How does an antibody grip a helical surface where alanines and other nonpolar residues lie among a glutamate, an arginine and a lysine? It has to cover the greasy parts without taking water from charged groups and leaving them unpartnered. That is the problem posed by this site on the FAD assembly factor SdhE from Alphaproteobacteria.

The target sequence is: MTGTTRSSQGLDDRRKRLLFRCWHRGTREMDLVLGRFADAEIGTLAENELAELEQLLEVPDPDFYAAITGARPLPPEQTPALFARIKAFRAVDAD

The starting antibody Fv is: VH: QVQLVQSGAEVKKPGASVKVSCKASGYTFTTYYINWVRQAPRQGLEWMGMINPNDGNTRYAQKFKDRVTMTRDTSTSTVYMELSSLRSEDTAVYYCARSLTPTLPLSMAYWGQGTLVTVSS VL: DIVMTQTPLSLSVTPGQPASISCRSSESLPGSDAELRDYWYLHKPGQPPQLLIYLGSYRASGVPDRFSGSGSGTDFTLKISRVEAEDVGVYYCMQIRKRLATFGGGTKVEIK

Folding the sequences together gives this model.
């Protein structure tokens, strides 16, 4: 299954674009990791957290997935606090 | 600002039930989980369970699952915790607590003031 | 069920000195993400509990940087680099497994 399960009603353009980007990574695994996180969080992220998400979406998917699974870390400058939340969410949302 | 206001203290007899309310304000009620935690006199903190106010789904600690029911009313932004078949060891202060973020349901960041429930004959 | 053991049960600290509180779970948490399931709370007298550390090492809003969390596997530690009078209270670790939470027994911190 791909695609958001939340309404985009009431989201500004920045949040709508981020929600779309999170669901359109190009692999099922990455779509589910980022897309489900965005479904839950995109409406409540603060401006600085939106910037962290935009930064994270620039990370190539192989590097991101290796970091989220613990196989290979991201460089510290590419590892904002939001990354730990996504990693924790994936562990819970493995179903 | 996030605020959780709980109902007042209660005195109950063994075998009765108690229903504690937790009214939320200052945020979108359905977005964040609400947990319930209690502390009996001279005891530590004890997690009882949580509810997702969006869909009403619950998860309870094994110790309480046969006696606790958590519900919510989205029209009043209020969560309820009902504990049945009360015993003297259920005397405690009961807290509701909201999660820090939608994806960290057990990250109890915002707490109600607590409700003392006393169970005595 | 998981048992969380905190040590010490109480700690009397001279102001300005460090303090360390340990939390041990009876079972190893599965996977490499064990630290992400570790949380710390402070319960001051007359107040509701407050979140100090989430996801093993992240400080909640307003928590001073003298507080730090670490650990992995079954062993987790909260450190206070310089204890101040406002740090008095009972500290609880909390672990999450299968969307259930379990608190440790608590560590009372007092000023000597």
């Amino acid at each position: 299954m791909t695609g958001t399960t939340r309404s985009s009603q009431g989201l500004d353009d920045r949040r709508k674009r981020l929600l779309f980007r999170c669901w359109h990574r190009g692999t099922r695994e990455m779509d589910l990791v980022l897309g489900r996180f965005a479904d839950a969080e995109i409406g409540t992220l603060a401006e600085n957290e939106l910037a962290e998400l935009e930064q994270l979406l620039e990370v190539p998917d192989p590097d991101f997935y290796a970091a989220i699974t613990g196989a290979r870390p991201l460089p510290p400058e590419q590892t904002p606090a939001l990354f730990a939340r996504i990693k924790a969410f994936r562990a819970v949302d493995a179903d | 600002q996030v605020q959780l206001v709980q109902s007042g203290a209660e005195v109950k007899k063994p075998g009765a039930s108690v229903k504690v309310s937790c009214k939320a304000s200052g945020y979108t009620f359905t977005t964040y989980y609400i947990n319930w935690v209690r502390q009996a006199p001279r005891q530590g903190l004890e997690w009882m369970g949580m509810i997702n106010p969006n869909d009403g789904n619950t998860r309870y600690a094994q110790k309480f699952k046969d006696r606790v029911t958590m519900t919510r009313d989205t029209s009043t932004s209020t969560v309820y915790m009902e504990l049945s078949s009360l015993r003297s060891e259920d005397t405690a202060v009961y807290y509701c607590a909201r999660s820090l973020t939608p994806t960290l349901p057990l990250s109890m960041a915002y707490w109600g003031q607590g409700t003392l429930v006393t169970v005595s004959s | 069920d998981i048992v969380m053991t905190q040590t010490p049960l109480s700690l009397s600290v001279t102001p300005g000195q460090p303090a360390s509180i340990s939390c041990r779970s009876s079972e190893s948490l599965p996977g490499s993400d064990a630290e992400l399931r570790d949380y710390w709370y402070l319960h001051k007298p007359g107040q509701p509990p407050q979140l100090l550390i989430y996801l093993g090492s992240y400080r909640a809003s307003g928590v001073p940087d003298r507080f730090s969390g670490s650990g992995s596997g079954t062993d987790f530690t909260l450190k206070i680099s310089r204890v101040e009078a406002e740090d008095v209270g009972v500290y609880y670790c909390m672990q999450i497994r299968k969307r259930l939470a379990t608190f440790g027994g608590g560590t009372k911190v007092e000023i000597k």

Every structure and binding outcome here is a prediction, with no experimental measurement behind it. Numbering runs sequentially along each chain and follows no antibody scheme. Residues marked heavy or light belong to the antibody, and all others to the target.

At the start, heavy T101, P102 and T103 in CDR-H3 gather around target E41, while light L36, L55 and Y58 lie along the helix spanning target A81 to A88. Light R99 rests against target V92. Each round applies replacements to the running best, initially this design.

What happens in round 1, with heavy P to T at position 102 and light L to I at position 55? The proline rests on target A40 and E41, and the CDR-L2 leucine on A84 and R85.

Predicted affinity decreases sharply, and the starting design stays. No reliable pose emerges. Losing proline's rigid ring or moving leucine's branch toward the backbone could spoil the fit, but the two effects cannot be separated.

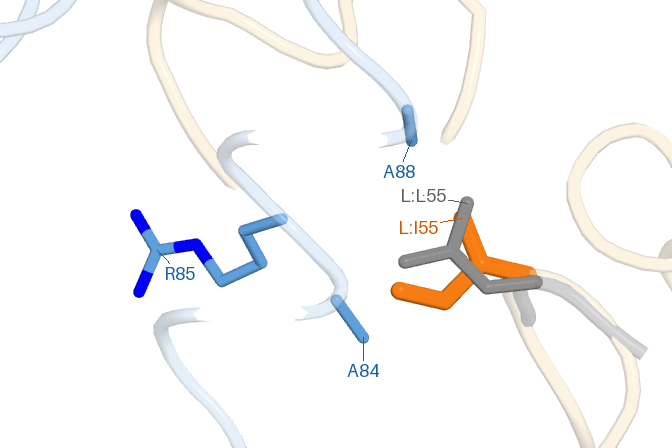
Light L to I at position 55 is shown with target A84, R85 and A88, the old side chain in gray, the new in orange and the target in blue. These views use one predicted model apiece and draw its polar contacts as dashes; a bond that most other predictions lack is treated as absent in the text.

How does round 2 fare, with light R to L at position 37, D to L at position 38 and L to T at position 100? The CDR-L1 arginine grazes target A91, while its neighbour and the CDR-L3 leucine have no lasting contact.

The set is predicted to boost binding and becomes the running best. Light L37 just reaches target V92, and the other two remain out of contact. Removing charges beside a nonpolar patch may help, though the contacts explain little.

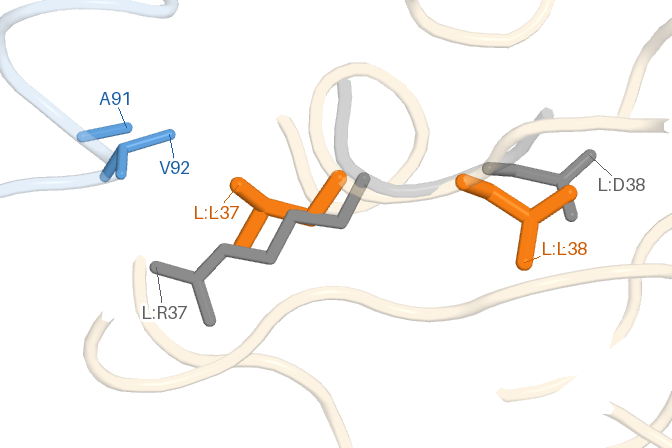
Light R to L at position 37 and D to L at position 38 appear with target A91 and V92.

What about heavy T to Q at position 101 and P to A at position 102, in round 3? The threonine hydrogen-bonds to target E41 and leans on R85, while the proline covers A40 and E41.

The predicted effect is strongly negative, and the pair is dropped. The antibody cannot be placed with confidence. A longer polar side chain and a looser backbone plausibly disturb the loop's fit around target E41.

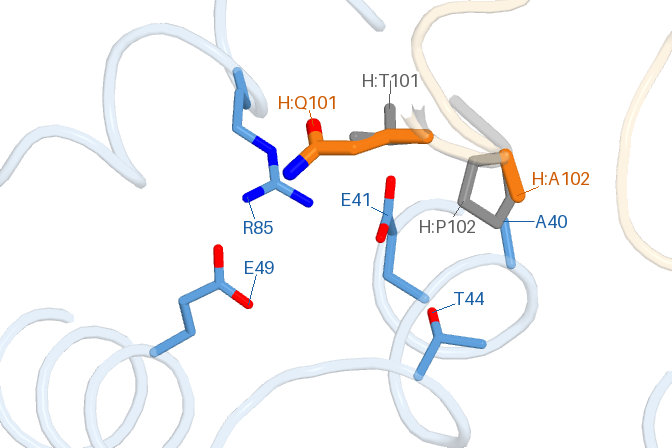
Heavy T to Q at position 101 and P to A at position 102 are laid onto the earlier pose near target A40, E41 and R85.

What comes of round 4, with light S to T at position 32 and Y to A at position 58? The CDR-L1 serine skims target T69 and G70, and the CDR-L2 tyrosine lies against A81 and A84.

These replacements are predicted to diminish binding greatly and are not kept. Light T32 retains the faint contacts and adds one with target K87, but light A58 loses touch. The missing ring is the likelier cause, since small target alanines leave room for a large partner.

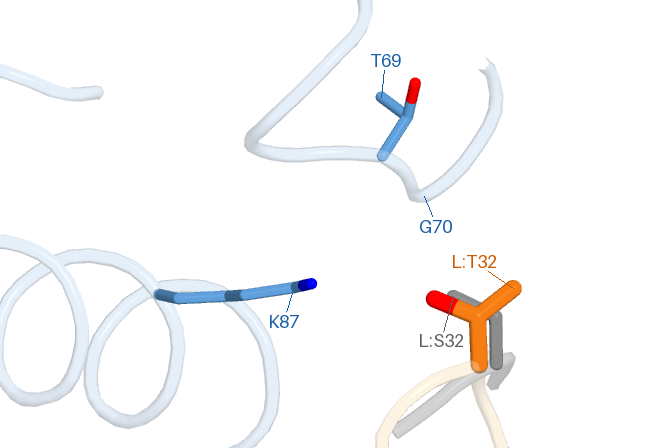
Light S to T at position 32 is drawn with target T69, G70 and K87.

Where does round 5 lead, with heavy Y to L at position 32 and light L to I at position 37? The CDR-H1 tyrosine only brushes target T44, as the leucine does V92.

Predicted affinity decreases, so the running best stands. Neither new side chain keeps a steady contact, which suggests that even glancing contacts at the rim may contribute.

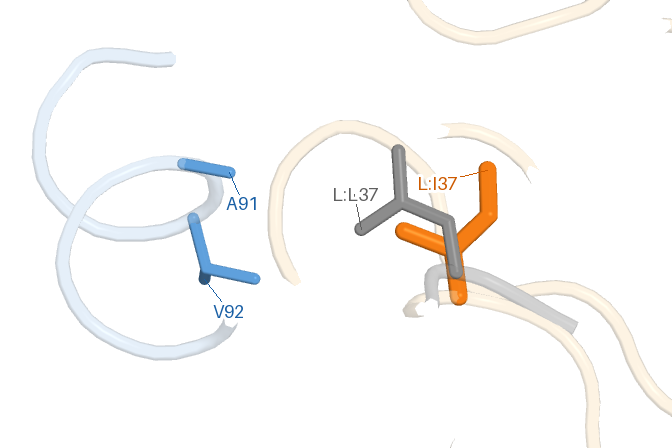
Light L to I at position 37 appears beside target A91 and V92.

How does the design respond in round 6 to heavy T to S at position 101, with light G to N at position 31 and R to K at position 99? The threonine engages target E41 and R85, the glycine has no steady partner, and the CDR-L3 arginine now forms a salt bridge with target D93.

The combination is predicted to be very damaging and is discarded. The pose shifts: heavy S101 keeps the hydrogen bond but loses target R85, light K99 merely grazes V92, and light N31 stays unengaged. The lost methyl group, the lost salt bridge or reduced backbone freedom could each contribute.

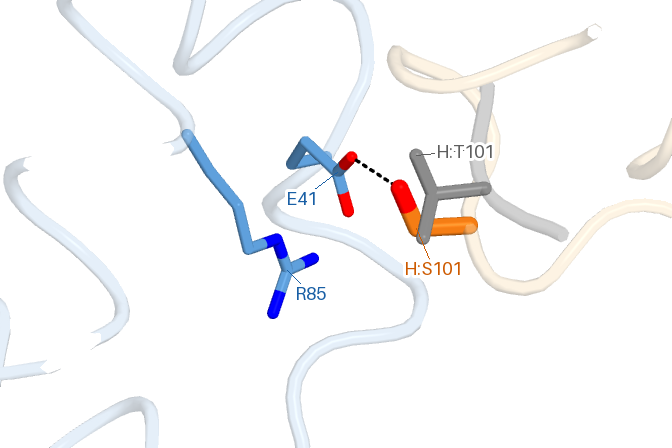
Heavy T to S at position 101 is shown with target E41 and R85.

What follows in round 7 from heavy Y to D at position 32, with light L to I at position 36 and L to Y at position 55? The heavy tyrosine skims target T44, light L36 sits against K87 and A88, and light L55 against A84 and R85.

Predicted affinity falls steeply, leaving the running best unchanged. With no trustworthy pose, it is only an inference that the helix prefers the shape of the two leucines. The new charge may also matter.

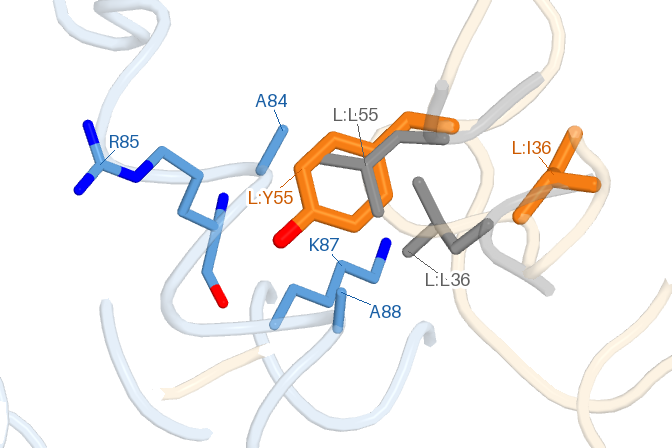
Light L to Y at position 55 and L to I at position 36 are overlaid on the earlier pose with target A84, R85, K87 and A88.

What does round 8 bring, with light P to L at position 30, L to R at position 37 and T to L at position 100? The latter two restore starting residues. Of the three outgoing side chains, only light L37 reaches the target, faintly, at V92.

The predicted effect is severely negative, and the set is rejected. No dependable pose remains. Undoing part of round 2 may be costly, as may removing a proline that could shape CDR-L1.

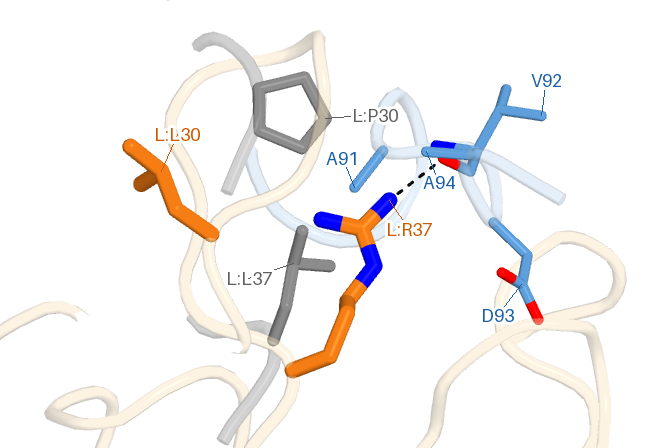
Light L to R at position 37 and P to L at position 30 appear with target A91, V92, D93 and A94.

And round 9, with heavy S to P at position 99 and light L to R at position 38? Neither the CDR-H3 serine nor the CDR-L1 leucine holds a steady target contact.

The pair is predicted to be tolerated, with no clear gain, and is not carried forward. Both new residues stay off the target, which may explain the tolerance, although heavy P102 loses its contact with target A40.

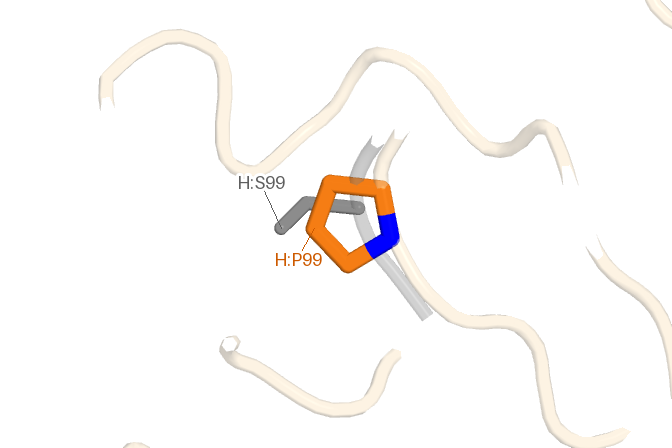
Heavy S to P at position 99 is shown with no target residue near enough to draw.

How does round 10 turn out, with heavy T to S at position 101 and P to V at position 105? The threonine bonds to target E41 and rests on R85, while this CDR-H3 proline has no regular partner.

This pair is predicted to diminish binding and is set aside. Heavy S101 again keeps target E41 and loses R85, which heavy L104 now contacts. Heavy V105 makes no steady contact. Both serine variants hint that threonine's methyl group is useful, though neither isolates it.

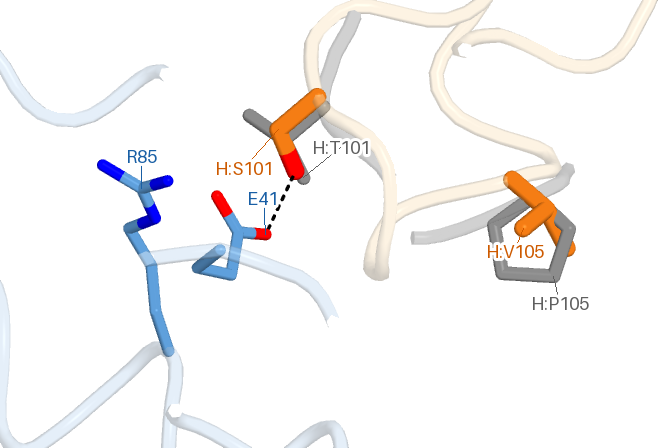
Heavy T to S at position 101 and P to V at position 105 are drawn with target E41 and R85.

What do aromatic rings do in round 11, with heavy T to Y at position 101, heavy T to F at position 103 and light L to Y at position 36? Heavy T103 hydrogen-bonds to target E41 through both side chain and backbone, and nestles against F37 and F89. Heavy T101 meets target E41 and R85, and light L36 meets K87 and A88.

They are predicted to be highly damaging, and none is kept. The pose becomes uncertain. The rings probably crowd a closely fitted site and deprive the glutamate of well-placed hydroxyls.

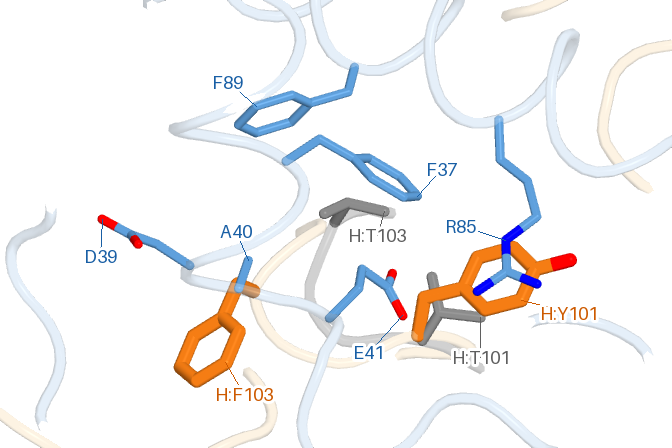
Heavy T to F at position 103 and T to Y at position 101 are laid onto the earlier pose near target F37, E41, R85 and F89.

What results in round 12 from heavy N to K at position 52, heavy P to L at position 105 and light S to V at position 32? The CDR-H2 asparagine and the proline lack steady contacts, and the serine brushes target T69 and G70.

Predicted affinity increases, making this the running best. Light V32 settles against target A91, heavy L105 grazes V92, and heavy K52 stays unengaged. Extra nonpolar coverage is a plausible reason, but no single replacement can take the credit.

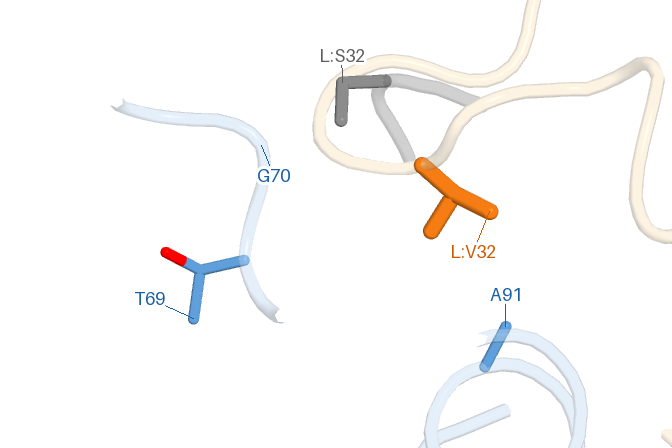
Light S to V at position 32 appears with target T69, G70 and A91.

How does round 13 go, with heavy T to N at position 31, T to Y at position 101 and T to I at position 103? The first threonine, in CDR-H1, skims target T44. The others hydrogen-bond to E41 and between them touch F37, R85 and F89.

A large decrease in predicted affinity rules the set out, and no convincing pose is found. Isoleucine branches like threonine but has no hydroxyl, so lost hydrogen bonding may add to the tyrosine's bulk.

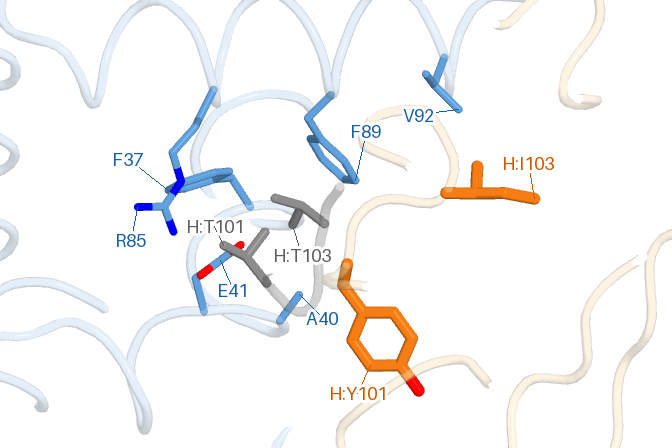
Heavy T to Y at position 101 and T to I at position 103 are overlaid on the earlier pose with target F37, E41, R85 and F89.

What happens when round 14 pairs heavy S to P at position 99 with light R to K at position 99? The serine has no steady contact, and the arginine by now only brushes target V92 and D95.

The pair is predicted to be advantageous and joins the running best. Heavy P99 stays off the target and light K99 grazes V92, so the contacts do not explain the gain. Proline might steady CDR-H3, but both replacements appear in earlier sets that bring no benefit, so context seems to matter.

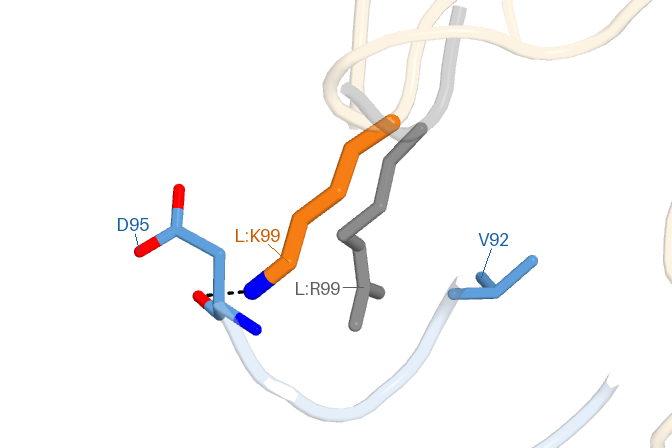
Light R to K at position 99 is shown with target V92 and D95.

What of round 15, with light E to K at position 35 and L to F at position 38? Neither CDR-L1 residue has a lasting target contact.

Predicted affinity is essentially unchanged, and the running best stays. Light L55 gains contact with target A88, and light K99 sits more firmly on V92. The new side chains themselves remain unengaged, perhaps why a reversed charge and a ring are accommodated.

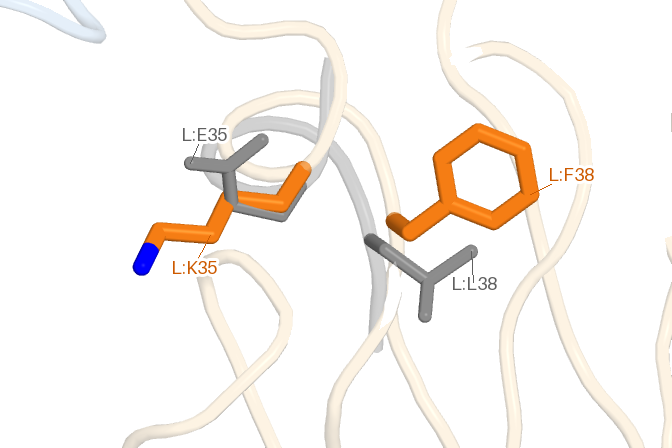
Light E to K at position 35 and L to F at position 38 appear with no target residue close enough to draw.

Where does round 16 land, with heavy P to Y at position 102 and light D to P at position 33? The proline lies against target A40 and E41, and the CDR-L1 aspartate forms a salt bridge with K87.

The replacements are predicted to diminish binding severely and are dropped. No pose can be trusted, but proline cannot supply the aspartate's charge, and tyrosine may be too large for the turn in CDR-H3.

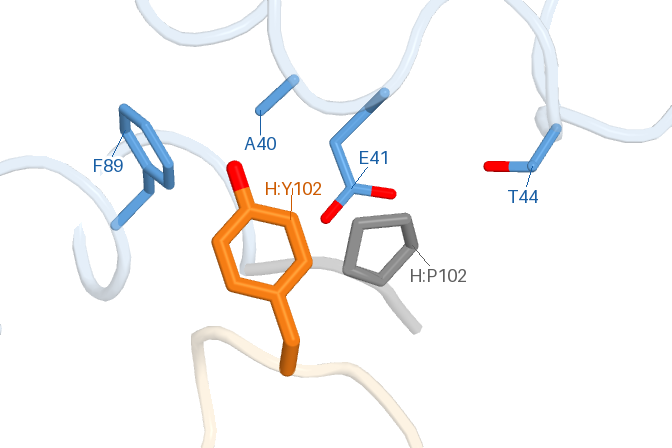
Heavy P to Y at position 102 is drawn with target A40, E41, T44 and F89.

What is the effect in round 17 of heavy T to S at position 103, with light L to T at position 36 and L to Q at position 55? The threonine engages target F37, E41 and F89, while the leucines together cover A84, R85, K87 and A88.

The predicted effect is strongly negative, so nothing is kept. The binding mode is unresolved. Each replacement gives up nonpolar surface, which probably weakens the fit even though serine retains a hydroxyl.

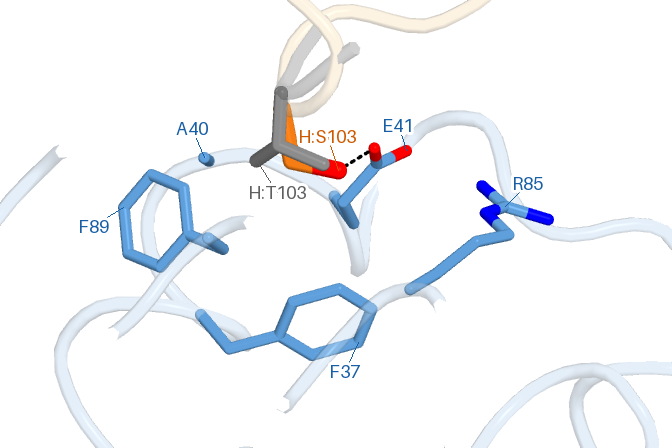
Heavy T to S at position 103 appears with target F37, E41 and F89.

How does round 18 fare, with heavy T to Y at position 31, heavy T to K at position 103 and light L to Y at position 55? Heavy T31 skims target A40 and T44, heavy T103 holds E41 beside F37 and F89, and light L55 rests on A84 and R85.

Predicted affinity decreases greatly, and the running best holds. No reliable pose appears. Lysine could pair with a glutamate in principle, but it may be too long for this spot, and either tyrosine could add crowding.

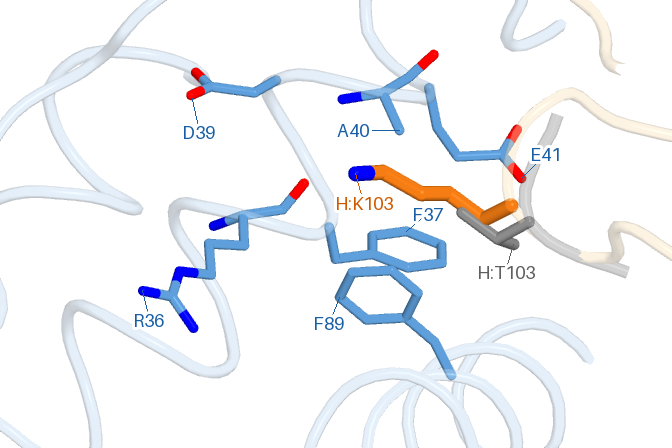
Heavy T to K at position 103 is laid onto the earlier pose near target F37, A40, E41 and F89.

Which design is best overall? It is the one from round 14, which also carries the replacements of rounds 2 and 12. It is predicted to bind far better than the start, with a confidently modelled interface.

Its sequence is: VH: QVQLVQSGAEVKKPGASVKVSCKASGYTFTTYYINWVRQAPRQGLEWMGMIKPNDGNTRYAQKFKDRVTMTRDTSTSTVYMELSSLRSEDTAVYYCARPLTPTLLLSMAYWGQGTLVTVSS VL: DIVMTQTPLSLSVTPGQPASISCRSSESLPGVDAELLLYWYLHKPGQPPQLLIYLGSYRASGVPDRFSGSGSGTDFTLKISRVEAEDVGVYYCMQIRKKTATFGGGTKVEIK

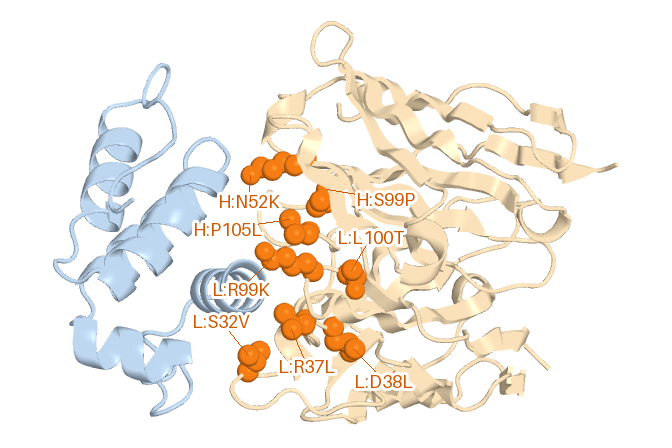
The whole final complex shows the target in pale blue and the binder in pale orange, with side chains that differ from the start as orange spheres.

So what does this target want from a binder? The predictions favor compact hydrogen-bond donors around target E41: threonines at heavy 101 and 103, which also lie against target R85, F37 and F89, with heavy P102 between them and heavy L104 against R85. Along the helix from target A81 to A91, they favor a tyrosine ring at light 58, leucines at light 55 and 36, an aspartate at light 33 to pair with target K87, and a small nonpolar residue such as valine at light 32.

They disfavor enlarging or trimming the heavy 101 to 103 trio, reshaping those two light leucines or removing the light 58 ring, although each of these is tested only alongside other replacements. The predicted gains come from sets that leave this core intact and adjust the surrounding loops, in part by bringing nonpolar side chains toward target A91 and V92.